# Substitutions in a minibinder against a Cryobacterium DksA/TraR protein

The target was a zinc finger DksA/TraR C4-type domain-containing protein from Cryobacterium.

Target sequence: MPSNPLTPDELHAFDLLLTEHRTEITDKIQGLADTFAGVQGARSDGSTDGAHDAEASSLRTEWSRMSKFQGEFATELDAIDRALARVADGSYGFCSRGGERIGQERLEYRPASELCIDCARQLESSRRR

Starting binder: PRFAELAMKLIYYLLDIVNKSYYFSTDEALELANSFLKRLNKALHGKKYEIVEVDGKYYIKEV

Backbone model:
Amino acid sequence: MPSNPLTPDELHAFDLLLTEHRTEITDKIQGLADTFAGVQGARSDGSTDGAHDAEASSLRTEWSRMSKFQGEFATELDAIDRALARVADGSYGFCSRGGERIGQERLEYRPASELCIDCARQLESSRRR
Amino acid sequence: PRFAELAMKLIYYLLDIVNKSYYFSTDEALELANSFLKRLNKALHGKKYEIVEVDGKYYIKEV
């Protein structure tokens, strides 16, 4: 029973946007993996030079910060897959806790959002404890 | 491939994250891109590149 549903055209537009986001994230995950393999492969592919090894070691020092993005990508990929399932079952665009419509700007900016802003704030407040 | 090419790919990758704003860590990505830029210019024996902002988006540009 739709009280304020997205139209079929809107649902289709968000499905496409989610699918484009999914492709971008999988490309980012692959690109990060390829870049890391490139760093390691440069050592195994050819001779090692002292200056090259020092600079590659410098990149490895920053790697832990790069790995944070992999976690964020994996989390977002899961959220996108859940959002696509909600498009398919007709529940997309509504807050999963309170049931109210998620704001249009929020969906356009972060189409995998599952909570309206109010419920997201409540969740963050409860995590203080 | 050379260190400079790898550093450039990493900077482009991070700036793409910053410019699309799909993720929570845009400030951290920009800081990391600047860190790699500093290392890149050092490896190139001088300032050869800089990050510039054009219309609210960030790009790498040859000096």

All structures and binding effects described here, however plausible, were computed rather than measured.

## F to R at position 3 and Y to Q at position 13

In the binder's first helix, F3 touched target E55 and L59, while Y13 lay against K28, G31, L32 and M66 and hydrogen-bonded to the K28 backbone. The variant ranked far higher and became the best design so far.

R3 met target A42 and R43, bonding to the A42 backbone. Q13 rested on L32 and hydrogen-bonded to T35 and the G31 backbone. An amide can both donate and accept hydrogen bonds, which may suit this site, though this variant could not separate the two substitutions.

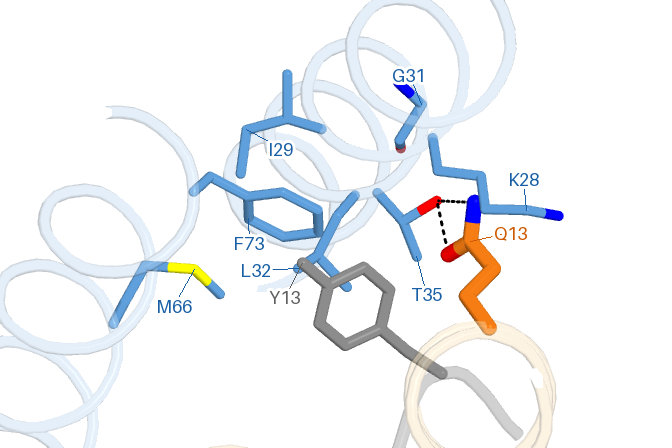
Y to Q at position 13 near target K28, G31, L32 and T35, with the old side chain gray, the new one orange and target residues blue. Here and below, any dashes link polar atoms that lie close in one sampled model; only those that persist from model to model count as bonds in the text.

## L to R at position 14 and L to P at position 32

Binder L14, in the first helix, touched target L32 and F69; binder L32, in the second, touched E62, R65 and M66. Together the substitutions were predicted to destabilize the complex greatly.

No reliable pose emerged. Arginine brought charge to a hydrophobic patch and proline tends to break helices, so either could have been responsible.

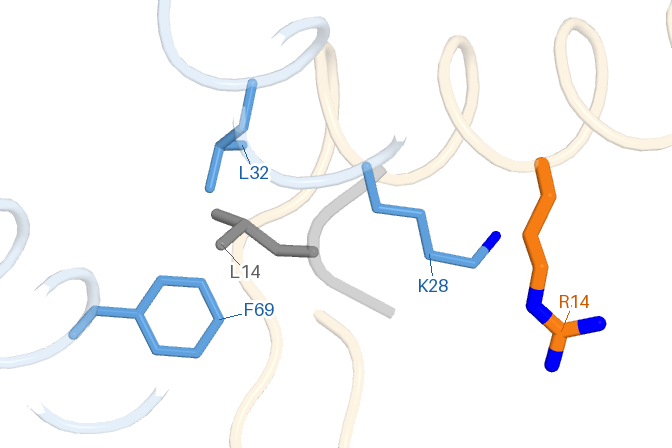
L to R at position 14, overlaid on the earlier pose, with target K28, L32 and F69.

## E to K at position 28

E28, in the binder's second helix, formed a salt bridge with target R65 and touched K68. Reversing its charge left the ranking about the same, and the substitution was not kept.

The lysine paired with target E72 instead. Having both acidic and basic target residues within reach probably let this position accept either charge.

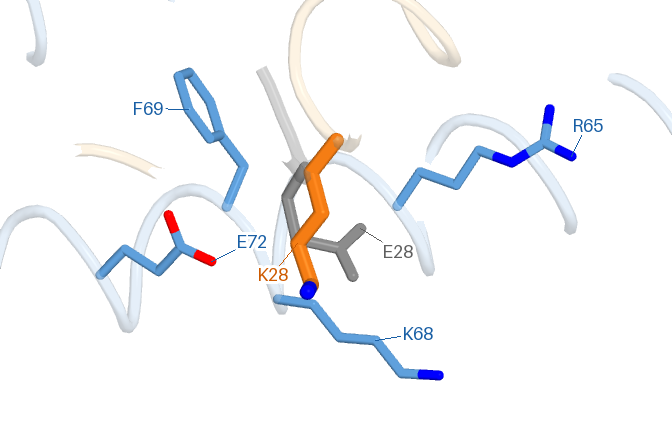
E to K at position 28, with target R65, K68 and E72.

## L to R at position 10 and F to K at position 24

Binder L10, in the first helix, nestled against target L32, T35 and F36, whereas loop residue F24 only grazed E76. This variant ranked far lower.

It could not be placed confidently on the target. Burying a charge at position 10 seemed the likelier cause, although neither substitution was tried alone.

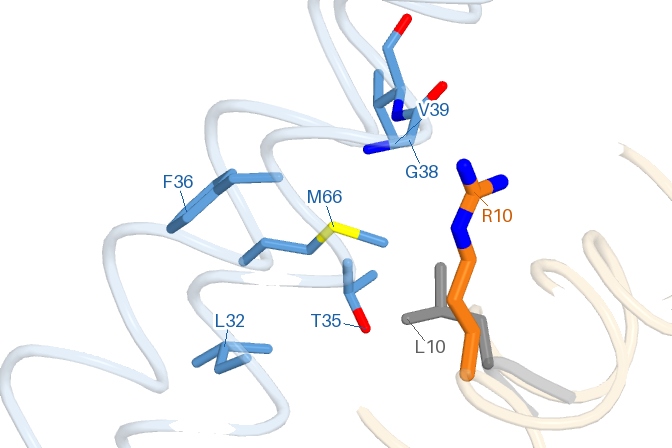
L to R at position 10, with target L32, T35 and F36.

## Q to N at position 13

Binder Q13 touched target L32 and hydrogen-bonded to T35 and the G31 backbone. Shortening it was predicted to destabilize the complex severely.

The model found no dependable pose. Asparagine keeps the amide but is one carbon shorter and less favorable in helices, so reach or helix stability may have suffered.

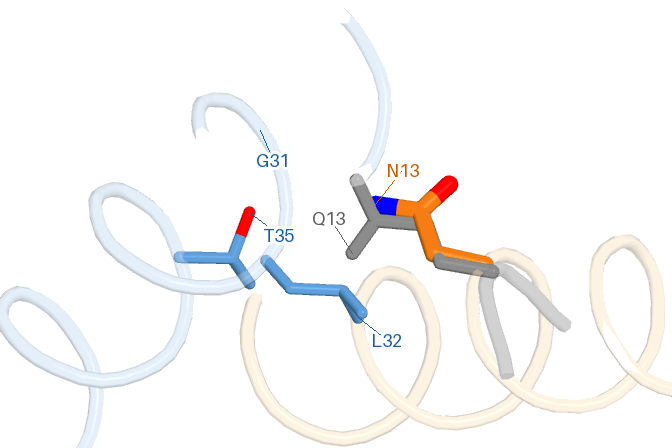
Q to N at position 13, with target G31, L32 and T35.

## Y to F at position 23 and R to V at position 39

In the binder's loop, Y23 touched target H21, I25 and E76. R39, in the second helix, lay against S58 and L59, bonded to the S58 backbone and formed a salt bridge with E62. The ranking hardly moved, and neither substitution was retained.

F23 contacted target E76 and R110, while V39 merely brushed E55 and L59. The tyrosine hydroxyl and the arginine's bonds appeared dispensable here, unless opposing effects canceled.

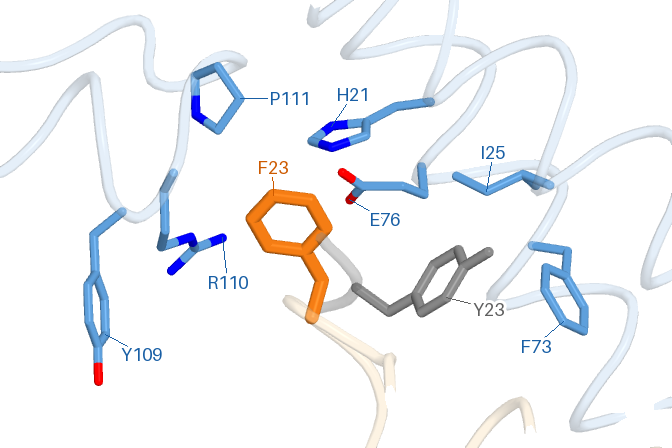
Y to F at position 23, with target H21, I25, E76 and R110.

## K to Y at position 9

K9, in the binder's first helix, rested against target T35. With tyrosine there, the design ranked far lower.

No trustworthy pose was obtained. A rigid ring might fit poorly where a flexible chain had lain, but the lysine's modest contact did not explain so large a loss.

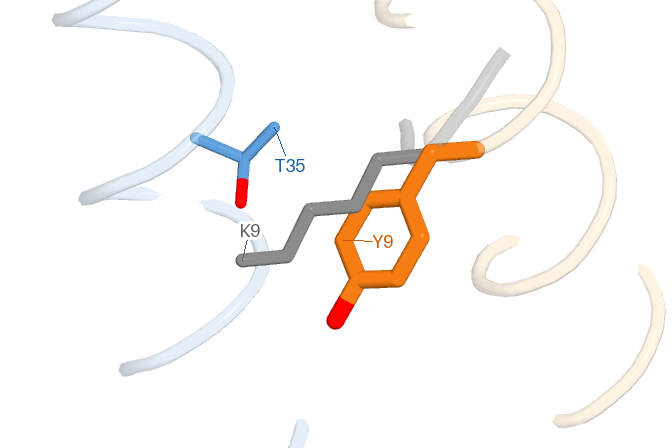
K to Y at position 9, with target T35.

## Q to T at position 13

Binder Q13 linked target T35 and the G31 backbone while touching L32. The threonine variant ranked far below the best design so far.

Its placement was uncertain. Threonine can hydrogen-bond, but its short, branched side chain probably could not span the same gap. As with asparagine, polarity alone was insufficient.

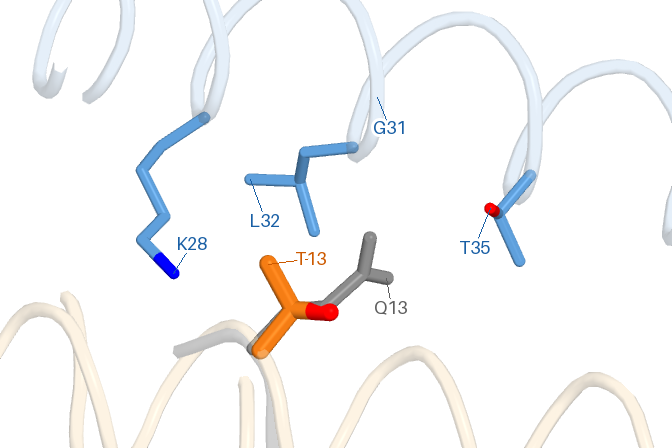
Q to T at position 13, with target G31, L32 and T35.

## R to L at position 39

Binder R39 contacted target S58 and L59 and paired with E62. Leucine was predicted to destabilize the complex.

The pose shifted, bringing L39 against target I25, I29, F73, A74 and L77, and binder E28, E31 and L32 lost contacts with R65 or E62. The new hydrophobic side chain may have favored a competing arrangement. Losing arginine was an incomplete explanation, since the valine-containing variant had held its rank.

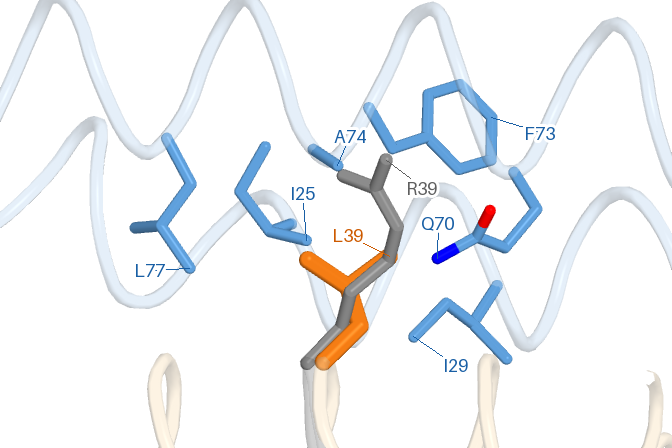
R to L at position 39, with the old binder overlaid on the new pose, near target I25, I29, F73 and L77.

## F to K at position 36

The binder's F36, in the second helix, sat against the target's F36, L59 and E62. This variant ranked lower.

K36 touched target V39, hydrogen-bonded to Q40 and formed a salt bridge with E62, but also approached the like-charged R43. Binder S35 lost its hydrogen bond to E62. The new polar contacts apparently could not repay the lost aromatic packing.

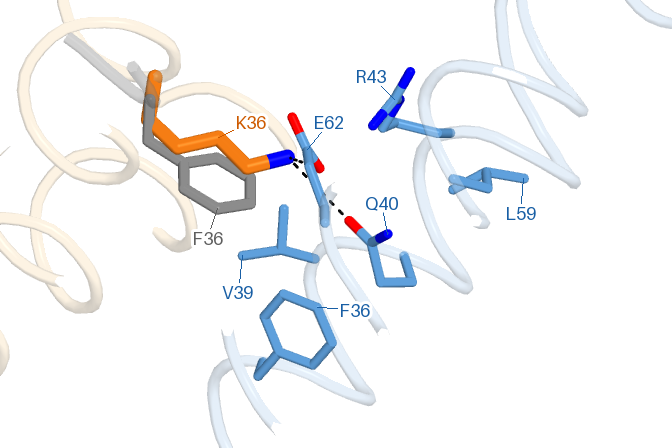
F to K at position 36, with target F36, Q40, R43, L59 and E62.

## L to I at position 32 and R to Y at position 39

Binder L32 touched target E62, R65 and M66, and R39 engaged S58, L59 and E62. Predicted stability was essentially unchanged, so the pair was set aside.

I32 kept R65 and M66, while Y39 lay against E55. Isoleucine probably preserved enough hydrophobic contact, and the arginine's salt bridge again looked optional.

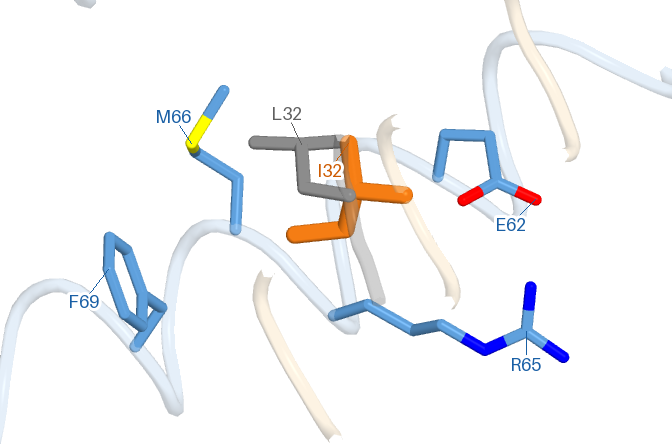
L to I at position 32, with target E62, R65 and M66.

## Q to T at position 13 and S to R at position 25

Binder Q13 hydrogen-bonded to target G31 and T35, while loop residue S25 made only a glancing contact with E72. The combination ranked far lower.

No convincing pose was found. Threonine alone had already caused a large drop, so the result showed only that R25 did not rescue it.

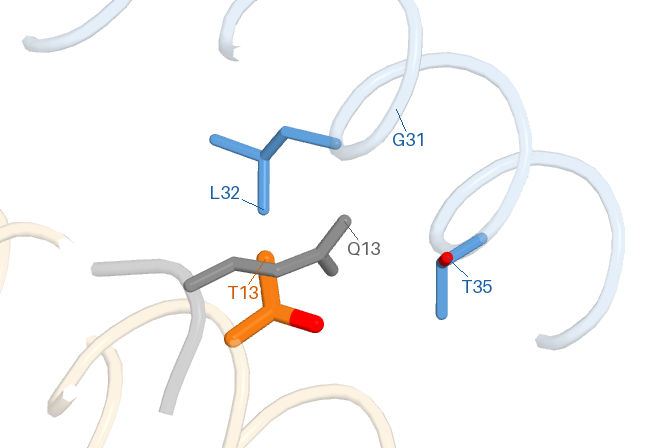
Q to T at position 13, with target G31, L32 and T35.

## F to N at position 24

F24, in the binder's loop, made slight contact with target E76. The variant ranked about level with the best design so far and was not adopted.

N24 just reached target R110, and binder Y23 lost contact with H21. The ring seemed to contribute little in this design.

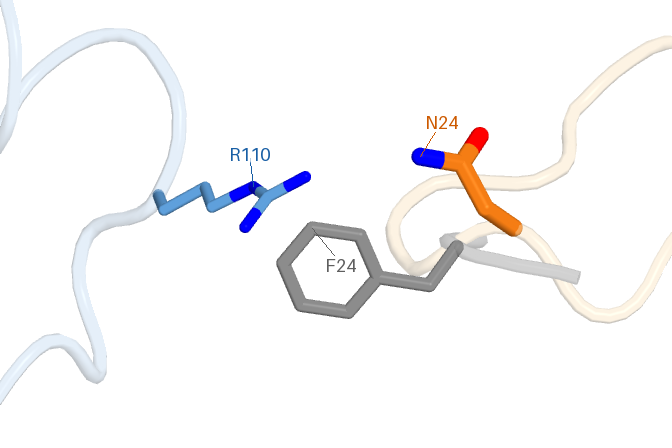
F to N at position 24, with the old binder overlaid on the new pose, near target R110.

## E to D at position 31

E31, in the binder's second helix, lay against target R65 and formed a salt bridge with it. Aspartate made no appreciable difference to the ranking and was not kept.

The shorter acid scarcely reached R65. The bridge was probably worth little, as is common where water competes for charged groups.

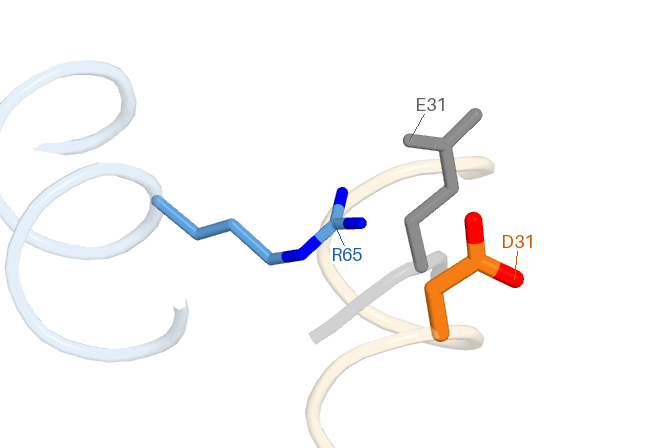
E to D at position 31, with target R65.

## S to G at position 21

S21, in the binder's loop, had no persistent target contact. Glycine was predicted to stabilize the complex, and this variant became the best design so far.

G21 made no lasting contact either, but binder Y22 gained a hydrogen bond to target E24 and contact with K28, while Y23 traded H21 for R110. Binder L14 lost F69. Glycine allows unusual backbone angles and may have helped the loop seat its tyrosines.

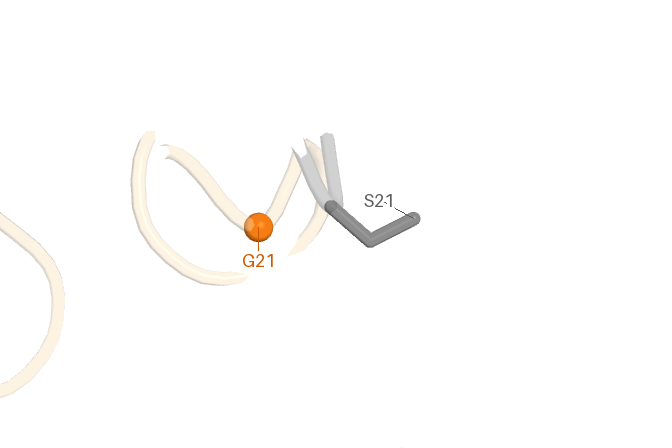
S to G at position 21, with the old binder overlaid on the new pose and no target residue close enough to draw.

## Q to Y at position 13

Binder Q13 still touched target L32 and bonded to G31 and T35. Restoring the starting tyrosine was predicted to destabilize the complex sharply.

Y13 returned to target K28, L32 and M66, bonding to the K28 backbone, and the pose shifted. Binder L10 and L14 gained hydrophobic contacts, but R3, L6 and K9 lost their packing against A42, G38 and T35, respectively. This reversal isolated glutamine's value and suggested that it held the first helix in register.

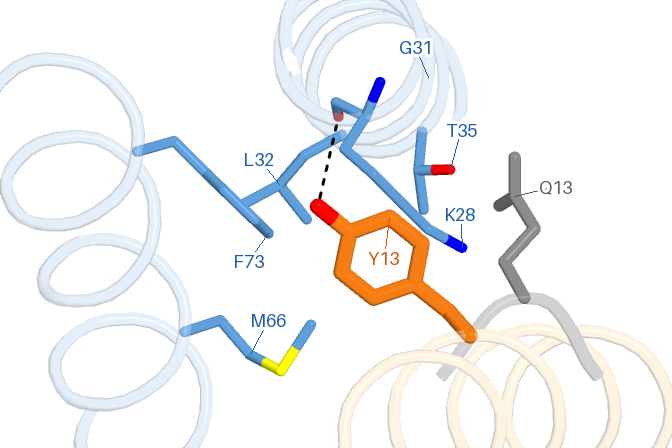
Q to Y at position 13, with target K28, G31, L32, T35 and M66.

## R to Y at position 3

Binder R3, near the start of the first helix, touched target A42. The variant ranked higher and took over as the best design so far.

Y3 lay across target V39, A42 and R43. Its ring probably covered that surface better, without placing a positive charge near R43. Farther away, binder Y22 gained contact with F73 and T26 formed hydrogen bonds with E72, so the benefit may not have been purely local.

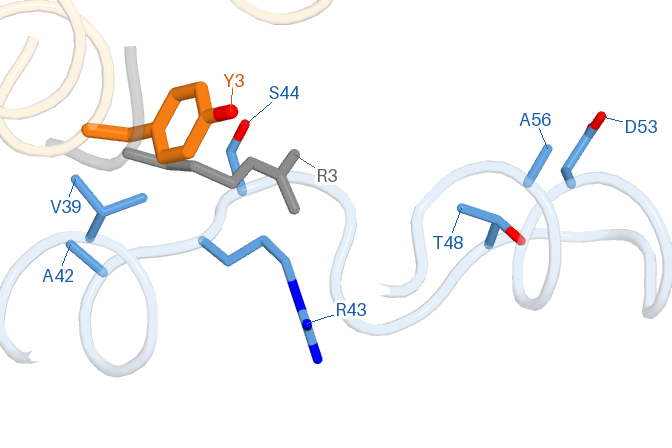
R to Y at position 3, with target V39, A42 and R43.

## Y to L at position 22

Binder loop residue Y22 touched target H21, K28 and F73 and hydrogen-bonded to E24. Leucine ranked lower.

L22 retained only K28, and binder K20 and Y23 lost their bonds to E24 and E76, respectively. The site appeared to favor tyrosine's combination of a broad ring and a hydroxyl.

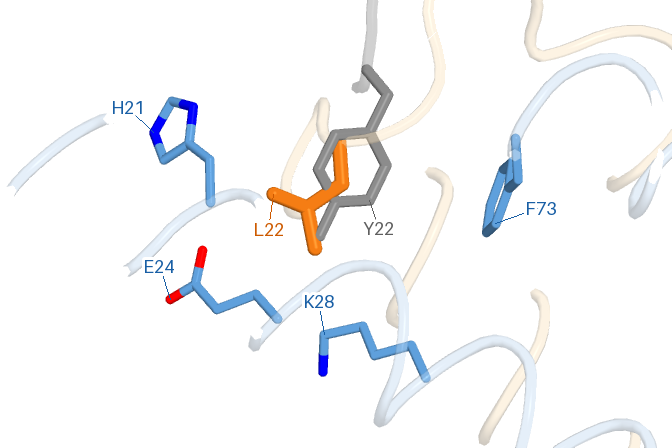
Y to L at position 22, with target H21, E24, K28 and F73.

## L to Y at position 14 and Y to G at position 23

Binder L14 touched target L32, while Y23 lay against E76, Y109 and R110 and hydrogen-bonded to E76. The pair was predicted to destabilize the complex and was dropped.

Y14 kept L32 and added F69, but G23 only skimmed E76 and R110, and binder T26 lost its bonds to E72. Removing the loop's ring was a plausible cause, although Y14 could have contributed.

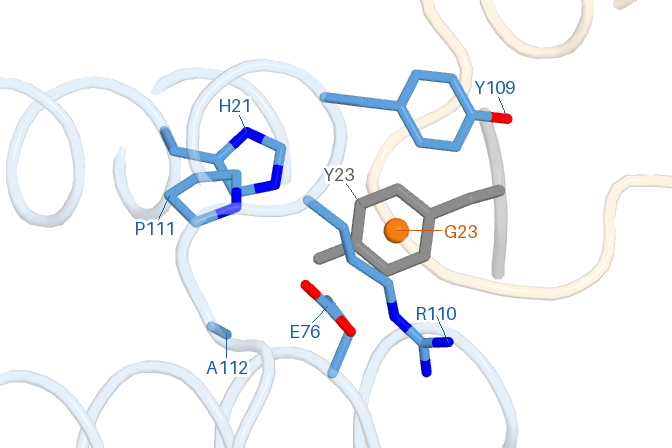
Y to G at position 23, with target E76, Y109 and R110.

## What the predictions favored

The best design overall carried F to Y at position 3, Y to Q at position 13 and S to G at position 21. It ranked far higher than the start and had a confidently predicted interface.

Final binder: PRYAELAMKLIYQLLDIVNKGYYFSTDEALELANSFLKRLNKALHGKKYEIVEVDGKYYIKEV

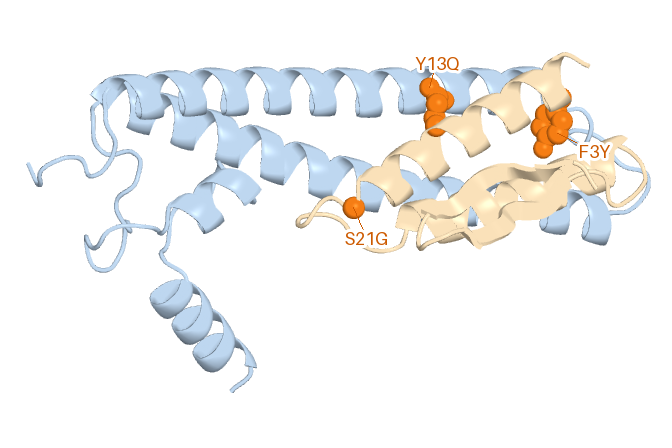
The final complex, with the target pale blue, the binder pale orange and side chains that differ from the start as orange spheres.

The predictions most clearly favored glutamine at binder position 13, reaching target G31 and T35; asparagine, threonine and tyrosine all ranked far lower. Along the same helix, they preferred tyrosine to arginine at position 3 and lysine to tyrosine at position 9.

Binder L10, L14, L32 and F36 supplied hydrophobic contact with target L32, F36, L59 and M66. The results argued against lysine at binder position 36 and, less directly because the substitutions were paired, against arginine at 10 or 14 and proline at 32.

In the binder's loop, the predictions favored glycine at 21, tyrosine at 22 beside target E24 and F73, and probably an aromatic ring at 23 beside E76 and R110. Positions 24, 28 and 31 tolerated the substitutions tried singly, as did 39 in paired variants, although leucine there shifted the pose and ranked lower. Overall, the modelled target favored well-placed hydrogen bonds and intact hydrophobic packing over added salt bridges.